# Side-chain swaps in a minibinder for an archaeal Roadblock/LAMTOR2 protein

How does a binder cover greasy side chains when charged ones lie right beside them? Burying a nonpolar surface is usually favorable, but taking water away from a charge is costly unless a polar partner replaces it. That was the problem posed by a mostly helical site on the Roadblock/LAMTOR2 domain-containing protein of a Nitrosopumilales archaeon.

The target sequence: MALIDTKRFEGISQEIFKLDSNIKYFALIDLEGKVLVENSKNSLSFVDVDADRIMFYHQIGARRSKREDFDDICGETSYIHIQRKKIQQLIVYLPSATIFLMIDNKLKSNELIKLVHKLQKIDKRKLNHVLNSVLVH

The starting binder, 64 residues long: MTRDELIEILKKNGVYNPVDDQPISKLDPSLVSREAAEALAEMYRRSGAPDAEEKFAKRAAEAQ

Folding the sequences together gives this model.
């Protein structure tokens, strides 16, 4: 695997966490579910076993592929929100990547929708530049 | 064998947990092939998860 510019990946993480103080965990994955960058606010892993965490993201990629089977009928999926008793999860489908967030339940639904819009407006040049750096040489 | 190579083996063998958001470590081992079980056992061995490692190693041996 080519060396990845960790400052660029760290910069994207910082931008994500600045969007809302309730974001506790961030991962950016490619369309196949490979983790490009991940970070947590409190140093604690949301999934303790490394293999389970890796496979969790590959499962997100597989589910995105299955959901795309309905795109001709329903249009493309924009985001998925899962509300749990202790935390909420947000998955945002971007054209070339998927964003996964764990968000404190203090963030209410109207503010969650605003966050989705901010995530969908992430500068495509910055995102594409990060994705292309994985492929360099 | 690299992690990426192990993951490609799992993709080739269609490893997928149909239970929403359940970790693969809790997948019924009878649902995976010998090759997939060997790859999962190795991934869990590297992750320090001996219970999951043993479960899939037993599945792999059972499928011989």
């Amino acid at each position: 695997m080519a060396l990845i510019d960790t400052k660029r990946f760290e910069g994207i993480s910082q931008e994500i966490f600045k969007l809302d103080s309730n974001i506790k965990y961030f991962a950016l994955i490619d369309l196949e579910g490979k983790v490009l960058v991940e970070n947590s606010k409190n140093s604690l892993s949301f999934v303790d076993v490394d293999a389970d965490r890796i496979m969790f993201y590959h499962q997100i990629g597989a589910r995105r592929s299955k959901r795309e089977d309905f795109d001709d009928i329903c249009g493309e999926t924009s985001y998925i929100h899962i509300q749990r008793k202790k935390i909420q999860q947000l998955i945002v489908y971007l054209p070339s990547a998927t964003i996964f967030l764990m968000i404190d339940n203090k963030l209410k639904s109207n503010e969650l929708i605003k966050l989705v819009h901010k995530l969908q407006k992430i500068d495509k040049r910055k995102l594409n530049h990060v994705l292309n750096s994985v492929l360099v040489h | 064998m690299t992690r990426d190579e192990l993951i490609e083996i799992l993709k080739k063998n269609g490893v997928y947990n149909p239970v929403d958001d359940q970790p693969i470590s809790k997948l019924d081992p009878s649902l995976v092939s010998r090759e997939a079980a060997e790859a999962l056992a190795e991934m869990y061995r590297r992750s320090g998860a001996p219970d999951a490692e043993e479960k899939f190693a037993k599945r792999a041996a059972e499928a011989q």

All structures and outcomes here were computed, with each swap's effect judged from a predicted interface and never measured. A script chose the swaps, making each in the best design so far, called the parent sequence. At the outset, the binder had no reliably predicted position on the target.

1. Pro23→Tyr, in a binder loop, came out behind in the prediction. It replaced a backbone-constraining ring with a bulky aromatic side chain, but neither version docked convincingly, so no contact explained the loss.

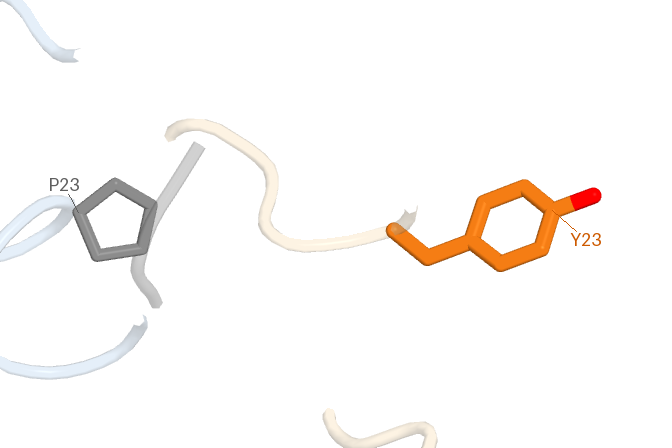
Pro23→Tyr, with the old binder laid onto the new pose, the old side chain gray and the new one orange; target residues, blue in close-ups, are too distant to appear here. The close-ups each come from a single predicted structure, whose polar contacts are dashed; a bond that most other predictions lack is treated as absent in the text.

2. Tyr16→Phe left predicted binding essentially unchanged. Removing the hydroxyl from this loop residue did not settle where the binder sat, and the swap was not kept.

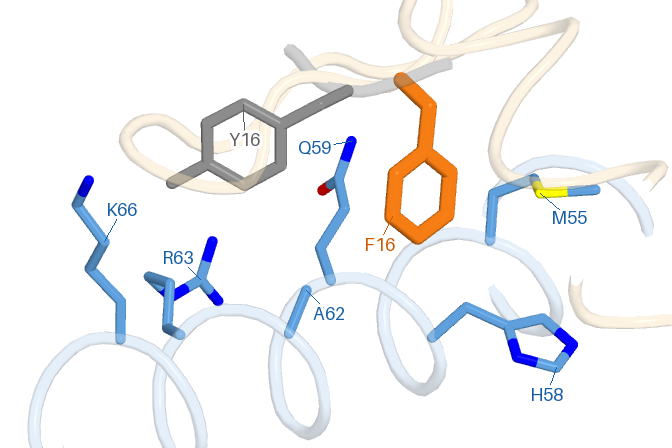
Tyr16→Phe beside target Met55, His58, Gln59, Ala62, Arg63 and Lys66.

3. Asp21→Val was predicted to weaken binding. A charged loop residue became a branched, nonpolar one, though with both poses uncertain the cause remained open.

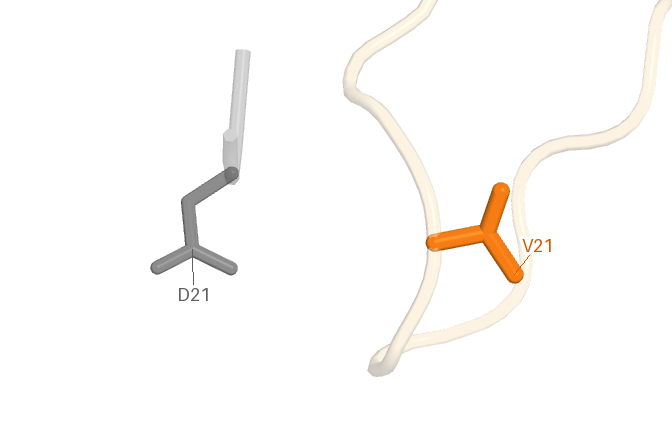
Asp21→Val, with the old binder overlaid on the new pose and no target residue in range.

4. Tyr44→Arg, in the binder's second helix, reduced predicted binding. An aromatic ring gave way to a flexible, positive side chain, and neither had dependable contacts to compare.

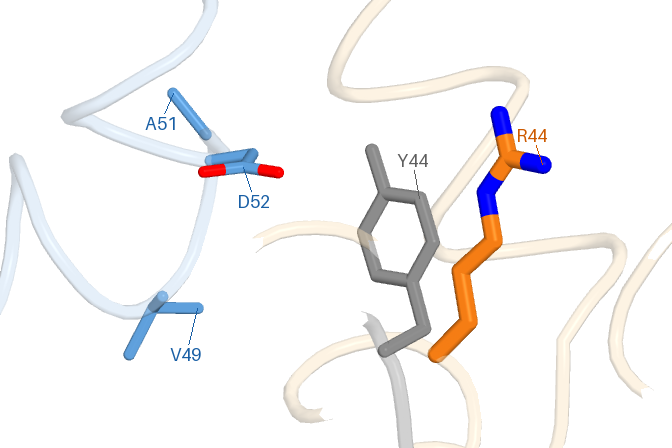
Tyr44→Arg with target Val49, Ala51 and Asp52.

5. Ala49→His finished about level with the parent sequence in the prediction. The larger side chain in this binder loop left the docking unresolved, and alanine stayed.

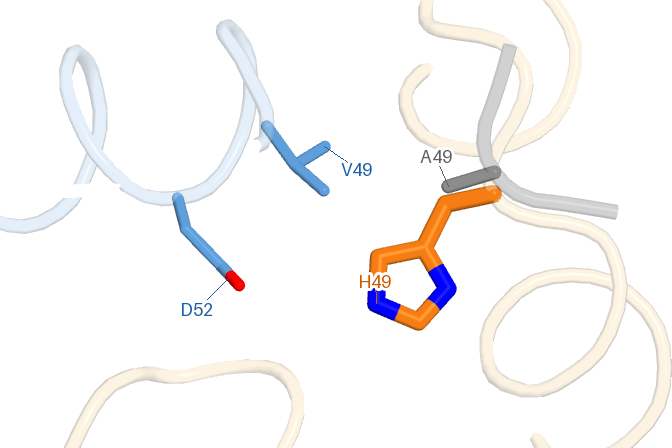
The binder's Ala49→His near target Val49 and Asp52.

6. With Ser47→Phe, predicted binding fell. The second helix exchanged a small hydrogen-bonding group for a large hydrophobic ring, but neither structure was certain enough to show why that hurt.

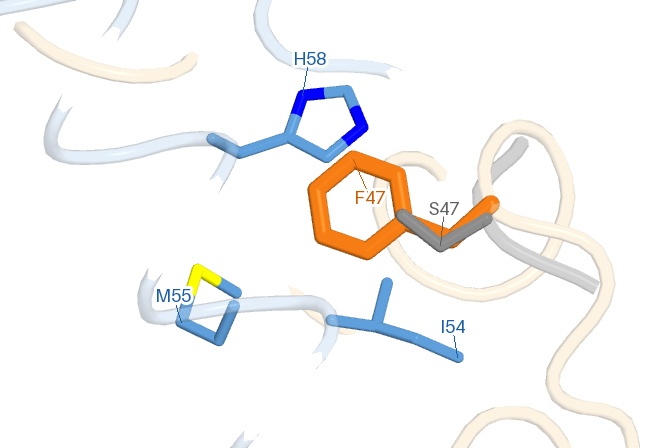
Ser47→Phe, with the old binder laid onto the new pose, near target Ile54, Met55 and His58.

7. Asp4→Glu made no real difference to predicted binding. This first-helix swap preserved the charge and added a methylene, without yielding a trustworthy pose. The starting design remained the parent sequence.

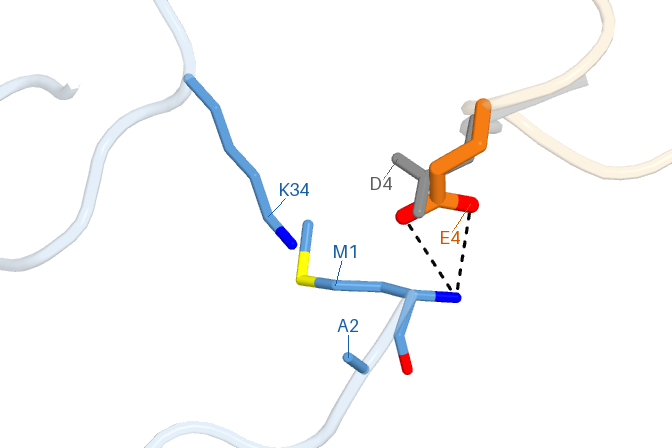
Asp4→Glu with target Met1, Ala2 and Lys34.

8. Arg3→Glu came out ahead in the prediction. With this charge reversed in the first helix, the previously unplaced binder took a well-defined position, with Glu3 resting against target Ile54. Glutamate's methylenes can lie against a nonpolar side chain while its charged tip stays in water. Since the contact was not an ion pair, the benefit may have come partly from losing arginine, or from placing a negative charge at a helix's start, where it tends to be stabilizing. This mutant became the parent sequence.

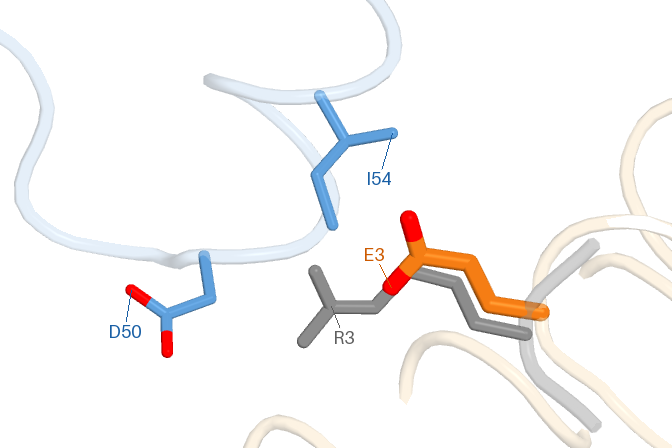
Arg3→Glu beside target Asp50 and Ile54.

9. Tyr44→Arg, now made alongside Glu3, was predicted to weaken binding sharply. In the parent sequence, the tyrosine lay against target Val49, Ala51 and Asp52 and hydrogen-bonded to Asp52. With arginine, the binder lost its defined pose. Arginine can pair with aspartate in principle, but apparently could not replace the ring's fit against this patch.

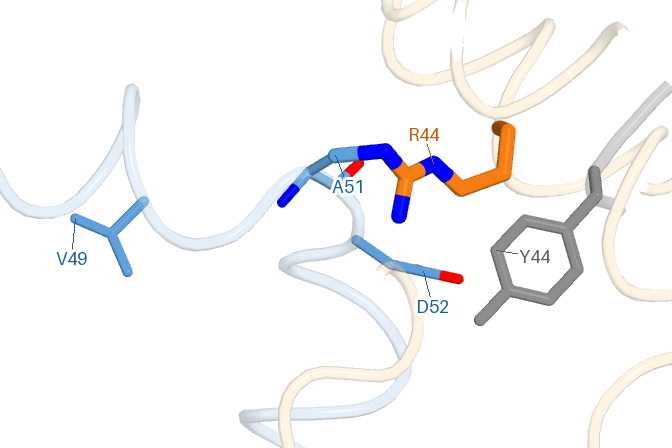
Tyr44→Arg facing target Val49, Ala51 and Asp52.

10. Tyr16→Phe, also repeated in the Glu3 background, greatly improved predicted binding. Tyrosine had contacted target Ala62, Arg63 and Lys66, with a hydrogen bond to Arg63. Phenylalanine instead settled against Met55, His58 and Gln59, plausibly because a ring with no hydroxyl to satisfy is easier to bury there.

Elsewhere, binder Pro18 met target Arg63, binder Leu40 met target Met55, and binder Gln22 gained a backbone hydrogen bond to target Gln59. Binder Leu10 lost its contact with Met55, and binder Asn17 its backbone bond to Gln59. Phe16 was carried forward. A swap that had been neutral earlier thus mattered greatly, perhaps because the binder now had a settled position.

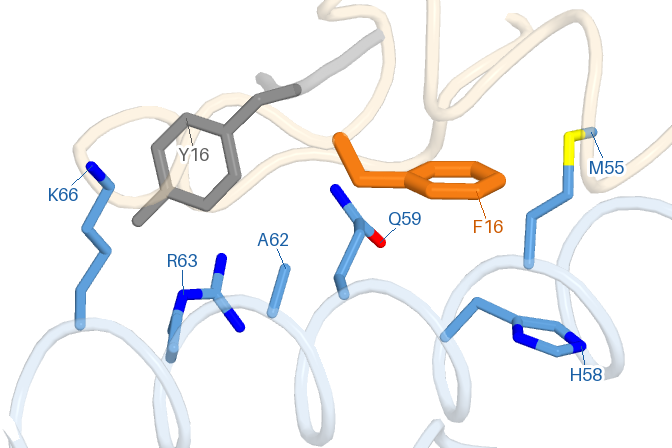
Tyr16→Phe among target Met55, His58, Gln59, Ala62, Arg63 and Lys66.

11. Phe16→Gln fell far behind in the prediction. The ring that had covered target Met55, His58 and Gln59 became a flexible polar amide, and the binder could no longer be placed reliably. This suggested that the aromatic surface served as an anchor.

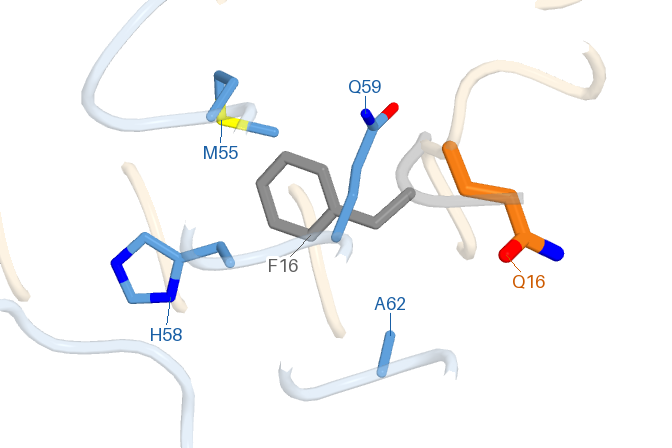
Phe16→Gln with target Met55, His58, Gln59 and Ala62.

12. Tyr44→Met strongly reduced predicted binding. Tyrosine had been pressed against target Val49, Ala51, Asp52 and Met55, whereas methionine only grazed the first three and lacked the hydrogen bond to Asp52. Hydrophobicity alone seemed insufficient here.

The wider interface shifted too. Binder Lys11 lost its salt bridge to target Glu32, and binder Gln22 its backbone bond to target Gln59. Binder Leu10, Phe16 and Ile24 gained contacts with target Met55, Ala62 and Ala51, respectively, and binder Glu8 was no longer near the like-charged Glu32, but these changes did not compensate.

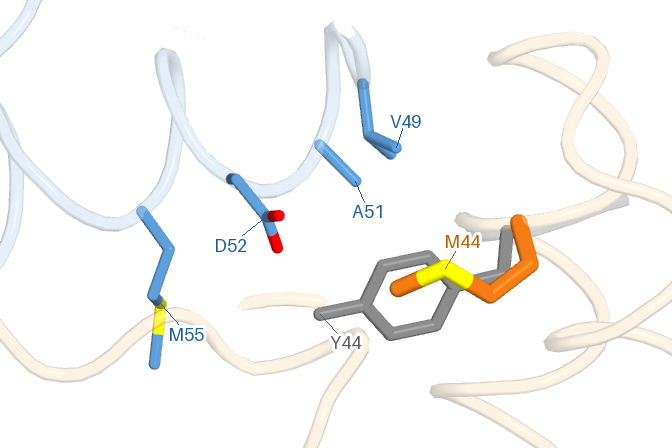
Tyr44→Met beside target Val49, Ala51, Asp52 and Met55.

13. Tyr44→Glu brought a large drop in predicted binding. Without tyrosine's packing and hydrogen bond, no credible pose remained. Repulsion from target Asp52 may have contributed, but positive, neutral and negative replacements had all fared badly, pointing to the missing phenol ring as the common cause.

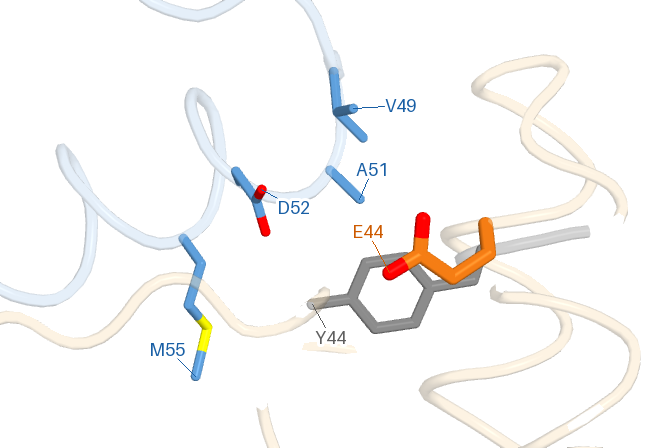
Tyr44→Glu with target Val49, Ala51, Asp52 and Met55.

14. After Pro23→Asn, predicted binding was about the same. Proline had leaned on target Asp52, while asparagine only brushed it, suggesting that this loop contact contributed little. The parent sequence kept its proline.

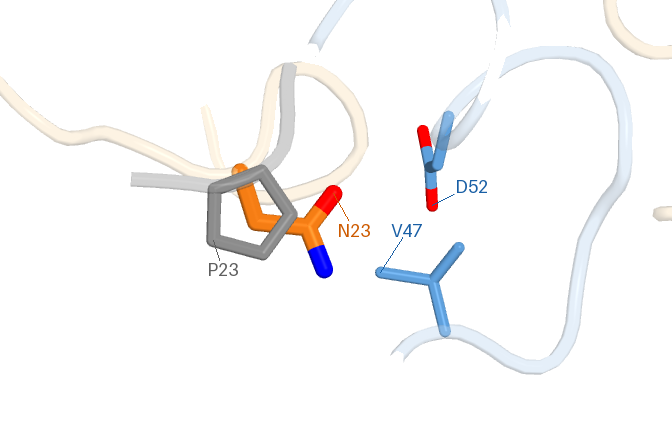
Pro23→Asn near target Val47 and Asp52.

15. Pro18→Leu was predicted to strengthen binding substantially. Proline had touched target Arg63 and Lys66, yet leucine made no consistent contact with the target, so the contacts did not explain the gain. Releasing proline's backbone constraint may have let neighboring loop residues sit more comfortably. Leu18 joined the parent sequence.

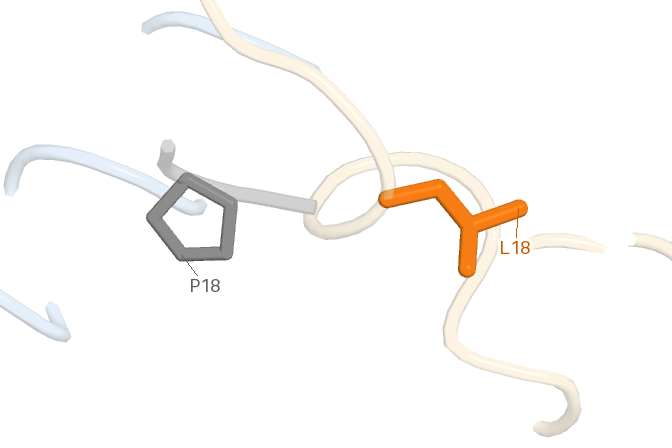
Pro18→Leu, with the old binder overlaid on the new pose and no target residue near enough to draw.

16. Asp20→Glu had no appreciable effect on predicted binding. The loop aspartate had formed a salt bridge with target Arg63, and the longer glutamate paired with target Arg67 instead. One ion pair apparently stood in for the other, and Asp20 was retained.

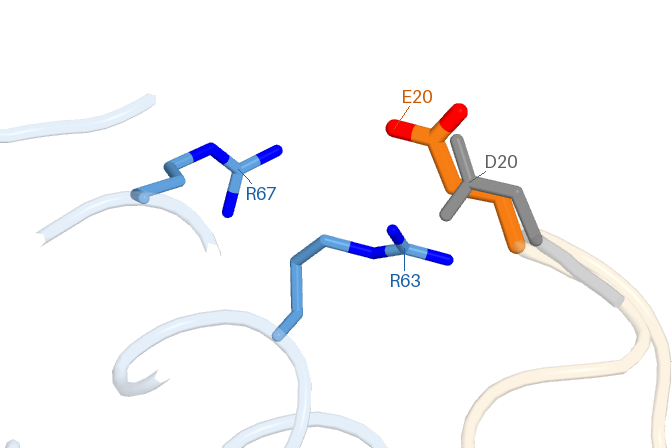
Asp20→Glu with target Arg63 and Arg67.

17. Ser25→Asp came out behind the parent sequence in the prediction. This loop serine had held target Asp52 through both backbone and side-chain hydrogen bonds. Aspartate kept the backbone bond and lay against Asp52, but put a negative charge where a hydroxyl had been, and binder Pro23 lost its contact with Asp52. Trading a hydrogen bond for repulsion probably accounted for the decline.

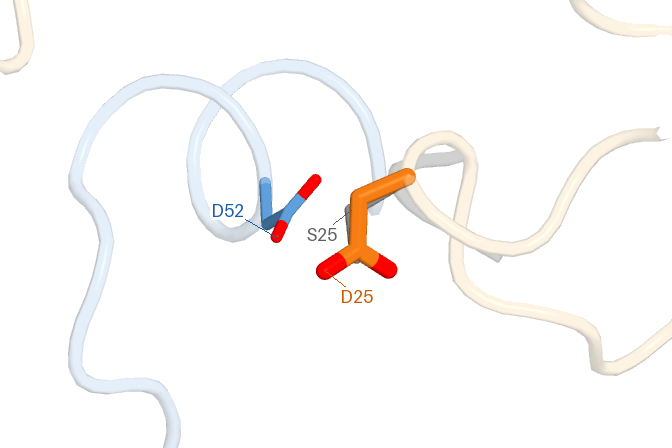
Ser25→Asp beside target Asp52.

The best design overall was mutant 15, carrying Arg3→Glu + Tyr16→Phe + Pro18→Leu. It came out far ahead of the start in the prediction, with a confidently modelled interface.

Its sequence: MTEDELIEILKKNGVFNLVDDQPISKLDPSLVSREAAEALAEMYRRSGAPDAEEKFAKRAAEAQ

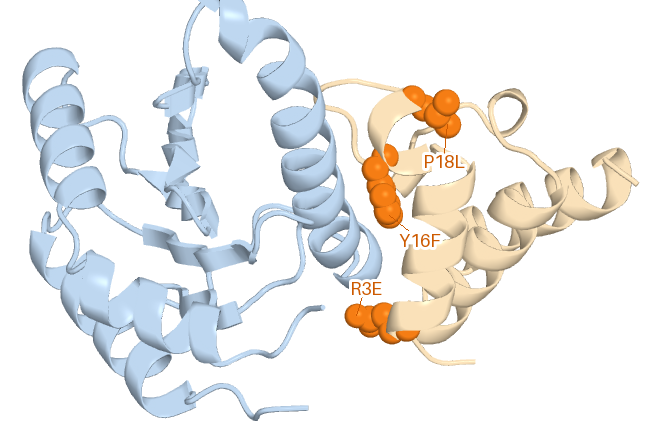
The whole final complex, with the target pale blue, the binder pale orange and the side chains changed by Arg3→Glu + Tyr16→Phe + Pro18→Leu as orange spheres.

For this target, the predictions favored two aromatic anchors with different chemistry. Binder position 16 did best as phenylalanine, against target Met55, His58 and Gln59. Position 44 did best as tyrosine, covering target Val49, Ala51 and Met55 while hydrogen-bonding to Asp52. Binder Ile24, Leu40 and Met43 completed the nonpolar cover around Met55, though none was varied.

Around that core, the predictions favored serine at binder position 25 as a partner for target Asp52, glutamate over arginine at 3, and leucine over proline at 18, the last probably acting indirectly. Binder Asp4, Lys11, Asp20 and Asp21 formed modelled salt bridges with target Lys34, Glu32, Arg63 and Arg84, respectively. Position 20 tolerated a longer acid, and position 23 tolerated asparagine. By these predictions, the main things to avoid were removing either anchor's ring, restoring the hydroxyl at 16, and setting a negative charge against target Asp52.